The target is a DUF2199 domain-containing protein from Micromonosporaceae. Its site combines helices bearing aromatic, aliphatic and charged side chains with several neighboring loops.

Target sequence: MDEVAFFTHPNRARRPGASRRRWGIRVNGDDLRLLAAEATRDLWLAELSSEDHPELRWRFVLDQHCDLWASELATPSRLLFGEPDDDHRRSQGLWDGRVPLLGCASCGDWECWPLLAMIRVDEDTVVWSAFVQPHRKQWGELPIGPYTFDRAAYEATLAEPEALDADPGWAWSLTGDDPQT

The starting binder, a 73-residue helical miniprotein: MTRIERHIAVMEELLKEARENPDDLDFLMENYLDAKARAFYVGAEAPGSEYADRAESLFRQISNLVKEAKERQ

All structures and binding effects described here are computed predictions, and none has been measured. Each variant makes substitutions in the binder, building on the running best, which at first is the starting design.

## Variant 1: positions 17 and 33

Binder Glu17 has no steady target contact, while Leu33 rests against target Arg59 and Phe60. What does E17Q+L33F do?

The variant is a far poorer predicted binder, with no reliable bound arrangement. A phenyl ring may be too bulky at position 33, but its effect cannot be separated from that of Gln17.

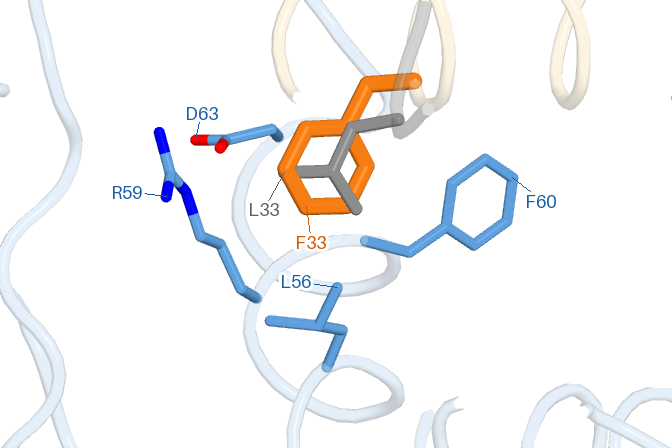
L33F, with the old side chain gray, the new one orange, and target Leu56, Arg59, Phe60 and Asp63 blue. The close-ups each come from a single predicted structure, whose polar contacts are dashed; the text counts only contacts that most of the models share.

## Variant 2: positions 7 and 66

Binder His7 touches target Cys112, and binder Val66 touches target His53. How does H7Y+V66N fare?

The pair is computed to be strongly unfavorable. The binder cannot be placed with confidence, so there are no new contacts to show which substitution is responsible.

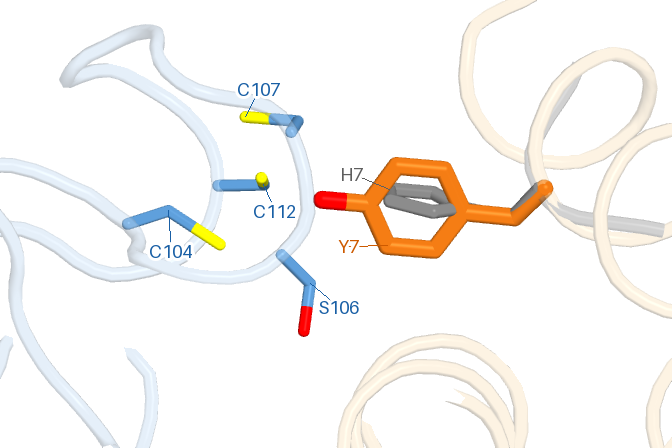
H7Y overlaid on the earlier design's pose, with target Cys104, Ser106, Cys107 and Cys112.

## Variant 3: position 34

Binder Asp34 hydrogen-bonds to target Ser106. What follows from D34L?

It gives a much poorer predicted binder. Leu34 bonds to Ser106 through its backbone, and binder Asn31 and Arg38 gain hydrogen bonds to target Arg14 and Ser106, respectively. These apparently cannot make up for losing a carboxylate in polar surroundings.

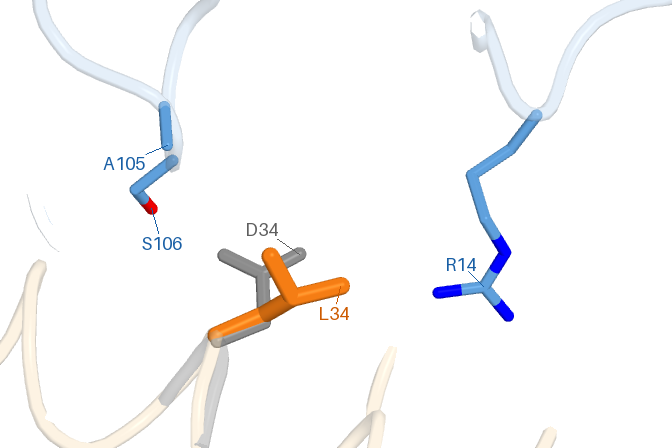
D34L beside target Arg14, Ala105 and Ser106.

## Variant 4: positions 40 and 63

Binder Phe40 sits among target Trp44, Leu48, Phe60 and Arg136, while binder Ser63 hydrogen-bonds to target Asp52 and His53. Does F40W+S63T help or hurt?

It is computed to be highly unfavorable, and no dependable complex emerges. The larger indole could crowd its pocket, or threonine's extra methyl could disturb the hydrogen bonds.

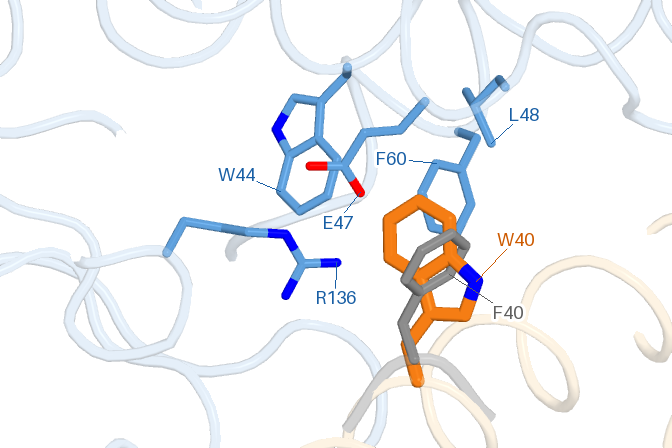
F40W among target Trp44, Glu47, Leu48, Phe60 and Arg136.

## Variant 5: positions 26 and 29

Early in binder helix 2, Asp26 lacks a lasting target partner and Met29 touches target Leu56. What is the effect of D26E+M29I?

This is a better predicted binder and becomes the running best. Glu26 forms a salt bridge with target Arg59, and Ile29 keeps the Leu56 contact. Glutamate's extra methylene plausibly supplies the reach, though either substitution could contribute.

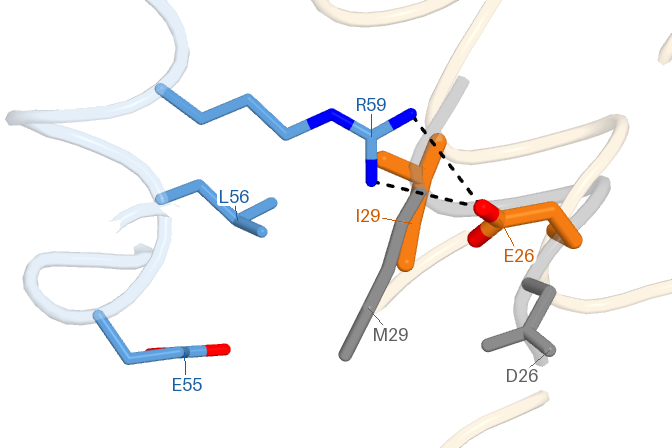
D26E+M29I near target Glu55, Leu56 and Arg59.

## Variant 6: position 38

Binder Arg38 lies against target Ser106 and hydrogen-bonds to its backbone. What happens with R38I?

The substitution is computed to be unfavorable. Ile38 still touches Ser106, but its side chain cannot donate a hydrogen bond. Binder Asp34 also trades its Ser106 bond for salt bridges to target Arg12 and Arg15, suggesting a loosened hold on the serine's loop.

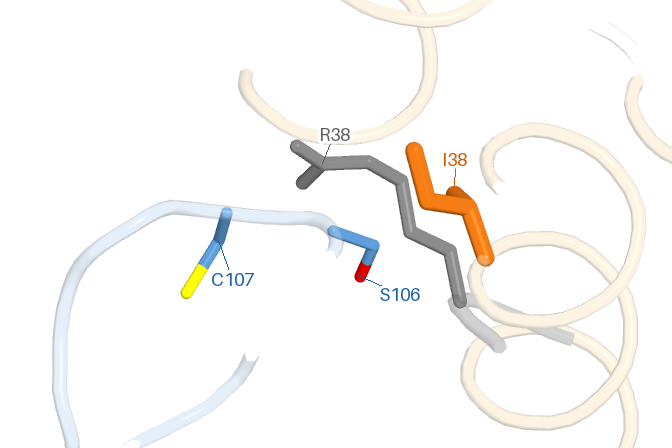
R38I next to target Ser106 and Cys107.

## Variant 7: position 36

Binder Lys36 runs along target Leu48 and Phe60 and forms a salt bridge with Glu51. How does K36L compare?

It is computed to be favorable and is carried forward. Leu36 keeps both nonpolar contacts, while binder Arg60 takes over the bridge to Glu51 and binder Tyr32 bonds to the backbone of target Asp52. Although some contacts elsewhere lapse, leucine probably suits these greasy neighbors better than a charged side chain does.

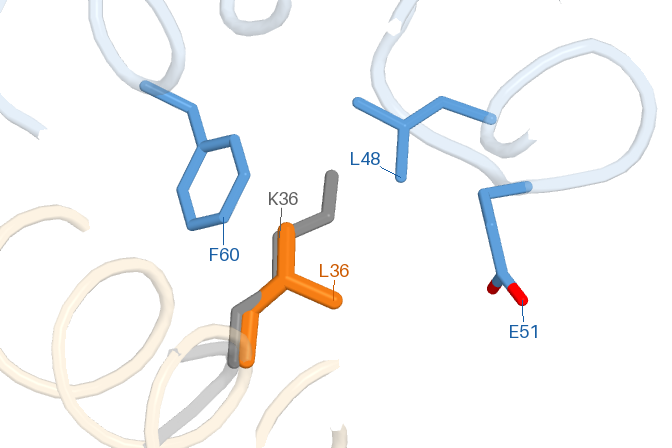
K36L with target Leu48, Glu51 and Phe60.

## Variant 8: position 7

His7, on binder helix 1, meets target Cys112. What does H7F do?

The result is a far poorer predicted binder. Phe7 still meets Cys112, but other contacts disappear, including that of binder Tyr41 with target His135. The local contacts do not explain so large an effect; histidine's smaller size or polarity may matter.

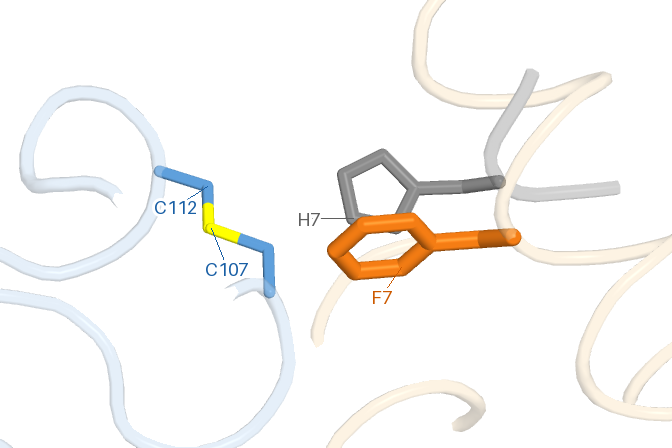
H7F beside target Cys107 and Cys112.

## Variant 9: leucine at position 40

In the running best, Phe40 contacts target Trp44, Glu47, Leu48, Trp113 and Arg136. How does F40L fare?

It makes a poorer predicted binder. Leu40 touches only target Trp44 and Phe60, so it probably fills the pocket less completely than the broad phenyl ring.

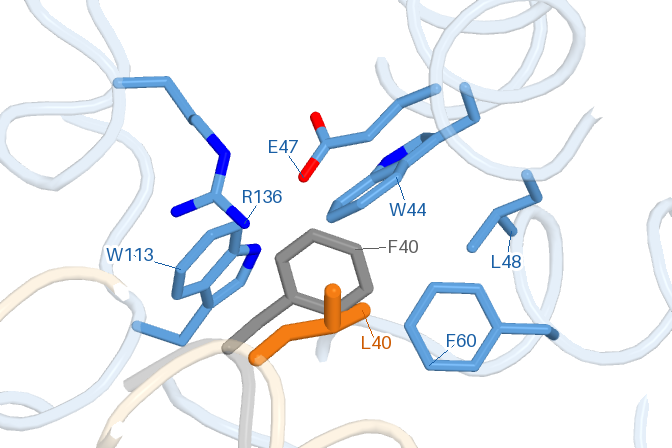
F40L among target Trp44, Glu47, Leu48, Phe60, Trp113 and Arg136.

## Variant 10: histidine at position 40

With binder Phe40 in that same pocket, what comes of F40H?

This substitution is computed to be unfavorable. His40 retains target Trp44, Glu47 and Leu48 but misses Trp113 and Arg136, and binder Glu45 loses its hydrogen bond to target His135. A smaller, polar ring seems less suited to this largely hydrophobic recess.

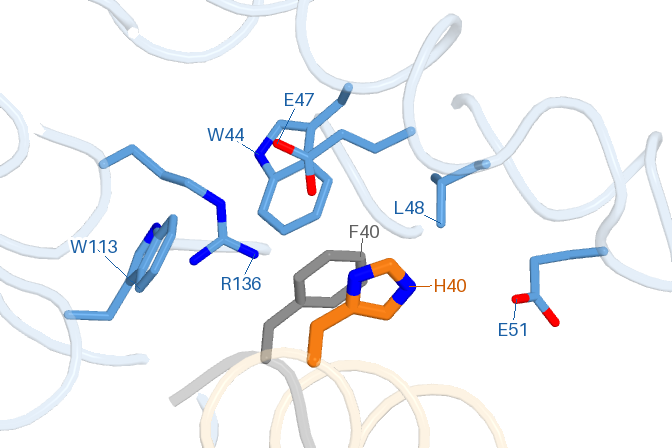
F40H with target Trp44, Glu47, Leu48, Glu51, Trp113 and Arg136.

## Variant 11: position 32

Binder Tyr32 leans on target His53 and Leu56 and hydrogen-bonds to the Asp52 backbone. What is the effect of Y32L?

A much poorer predicted binder results. Leu32 keeps only His53, and the bridge from binder Arg60 to target Glu51 is lost. Tyrosine likely offers both a wide contact surface and a well-placed hydroxyl, which leucine lacks.

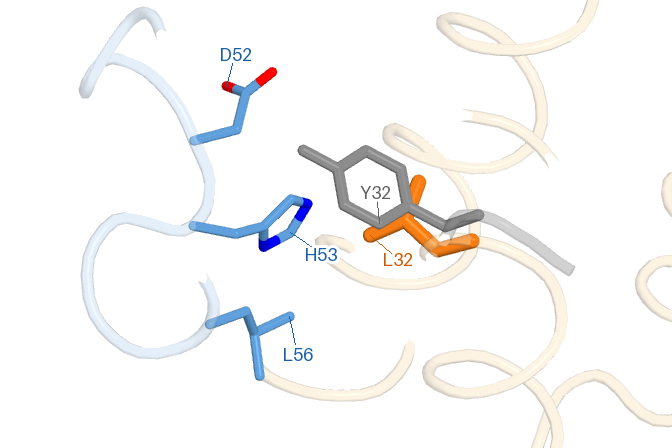
Y32L near target Asp52, His53 and Leu56.

## Variant 12: positions 26 and 38

Binder Glu26 pairs with target Arg59, and binder Arg38 bonds to the backbone of target Ser106. Where does E26W+R38L lead?

The combination is computed to be strongly unfavorable. Trp26 only grazes Arg59, and Leu38 touches Ser106 without the hydrogen bond. Losing both polar links is a likely cause, though their shares are unknown.

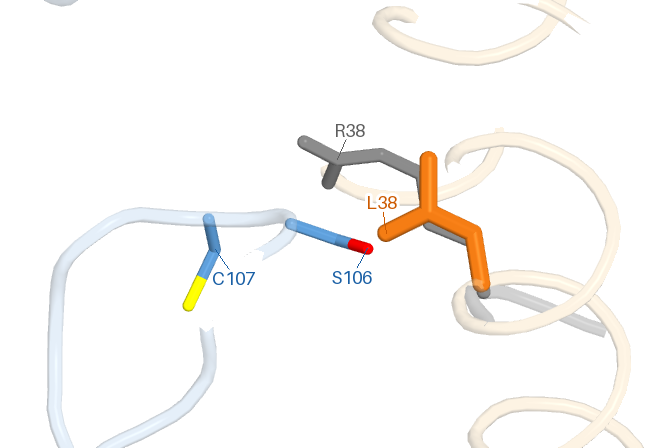
R38L beside target Ser106 and Cys107.

## Variant 13: positions 30 and 32

Binder Glu30 now forms a salt bridge with target Arg14, while binder Tyr32 engages target Asp52, His53 and Leu56. What does E30F+Y32R do?

It yields a far poorer predicted binder whose placement on the target is uncertain. Removing the charge pair, the tyrosine ring or both could account for this.

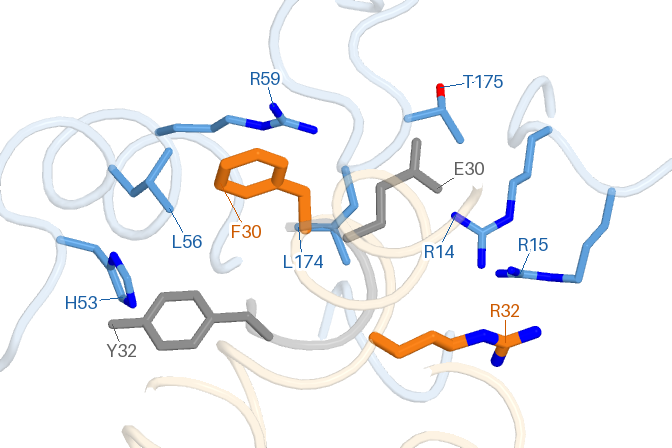
E30F+Y32R overlaid on the earlier design's pose, with target residues including Arg14, His53, Leu56 and Arg59.

## Variant 14: positions 26 and 33

Target Arg59 pairs with binder Glu26 and, along with target Phe60, supports binder Leu33. How does E26A+L33N compare?

The pair is computed to be unfavorable. Ala26 makes no persistent contact, and Asn33 touches only Phe60. Both positions thus let go of Arg59, which may explain the decline.

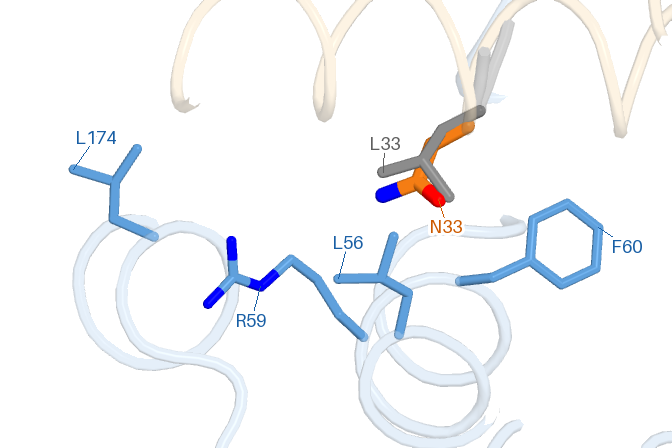
L33N with target Leu56, Arg59, Phe60 and Leu174.

## Variant 15: positions 37 and 59

Binder Ala37 touches target Phe60, while Phe59 on binder helix 3 just brushes target Glu51. What follows from A37L+F59N?

The variant is a better predicted binder, and both substitutions join the running best. Leu37 reaches target Trp44, Phe60, Gln64, Ser106 and Trp113, whereas Asn59 remains peripheral. Leucine plausibly fills space that alanine leaves empty, although the pair does not isolate its effect.

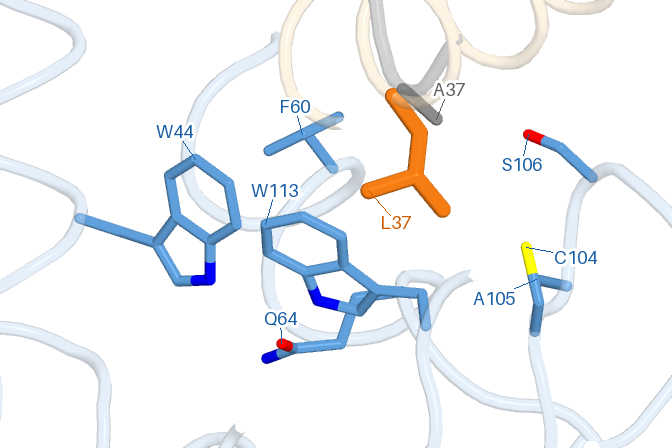
A37L among target residues including Trp44, Phe60, Gln64, Ser106 and Trp113.

## Variant 16: positions 32 and 40

Binder Tyr32 now bonds to target Glu51 and touches His53 and Leu56. Binder Phe40 contacts target Trp44, Glu47, Leu48, Phe60 and Trp113. What happens with Y32Q+F40I?

It is computed to be highly unfavorable. Gln32 retains only His53, and Ile40 loses Glu47 and Leu48. As the single substitutions at these positions suggest, both aromatic side chains probably matter.

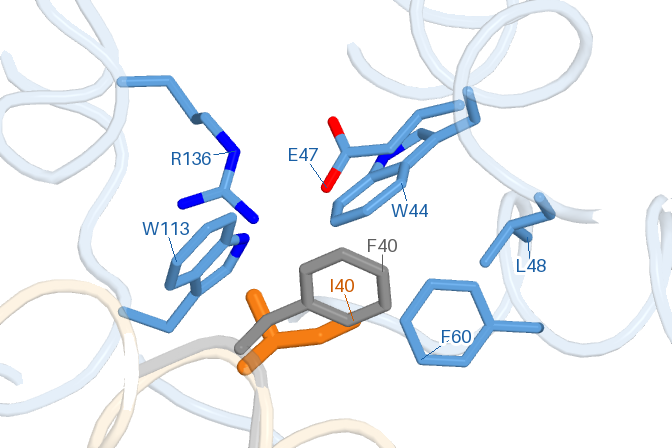
F40I with target Trp44, Glu47, Leu48, Phe60, Trp113 and Arg136.

## Variant 17: positions 37 and 40

Binder Leu37 and Phe40 share target Trp44, Phe60 and Trp113 as neighbors. How does L37A+F40L fare?

This is a poorer predicted binder. Ala37 touches only Phe60, and Leu40 only Trp44 and Phe60. Shrinking both side chains likely leaves the aromatic pocket underfilled.

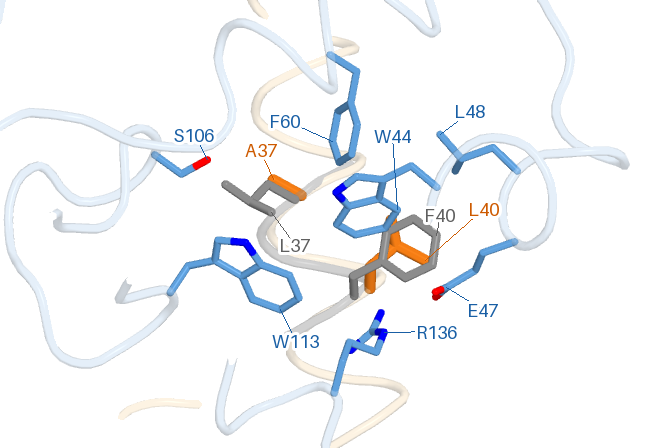
L37A+F40L among target residues including Trp44, Leu48, Phe60, Ser106 and Trp113.

## The overall best design

Variant 15 is the overall best. It carries D26E+M29I+K36L+A37L+F59N and is a far better predicted binder than the start, with a confidently modelled interface.

Final sequence: MTRIERHIAVMEELLKEARENPDDLEFLIENYLDALLRAFYVGAEAPGSEYADRAESLNRQISNLVKEAKERQ

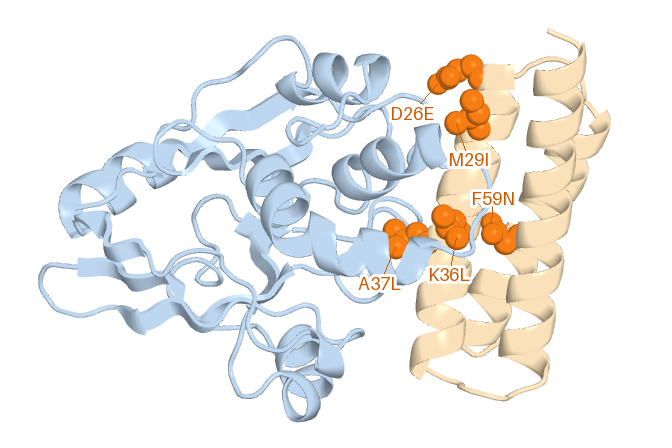
The whole final complex, with the target pale blue, the binder pale orange and side chains that differ from the start as orange spheres.

## What this target wants

The predictions favor an interface carried by binder helix 2, with a hydrophobic center. Leu33, Leu36, Leu37 and Phe40 gather around target Phe60, and the last two also reach target Trp44 and Trp113. Leucine is preferred to lysine at position 36, and phenylalanine to leucine or histidine at position 40. Support for Leu37 comes only from paired substitutions.

Around that center, the predictions favor specific polar partners. Binder Tyr32 offers a ring to target His53 and Leu56 and a hydrogen bond to Glu51. Binder Asp34 and Arg38 bond to target Ser106, and binder His7 sits by target Cys112. Binder Glu26, favorable together with Ile29, pairs with target Arg59.

The modelled results argue against hydrophobic replacements for binder His7, Asp34 or Arg38, and against giving up Tyr32 or Phe40. Added hydrophobicity is predicted to help around the target's aromatic pocket and to hurt where it removes side-chain hydrogen bonds to the Ser106 loop.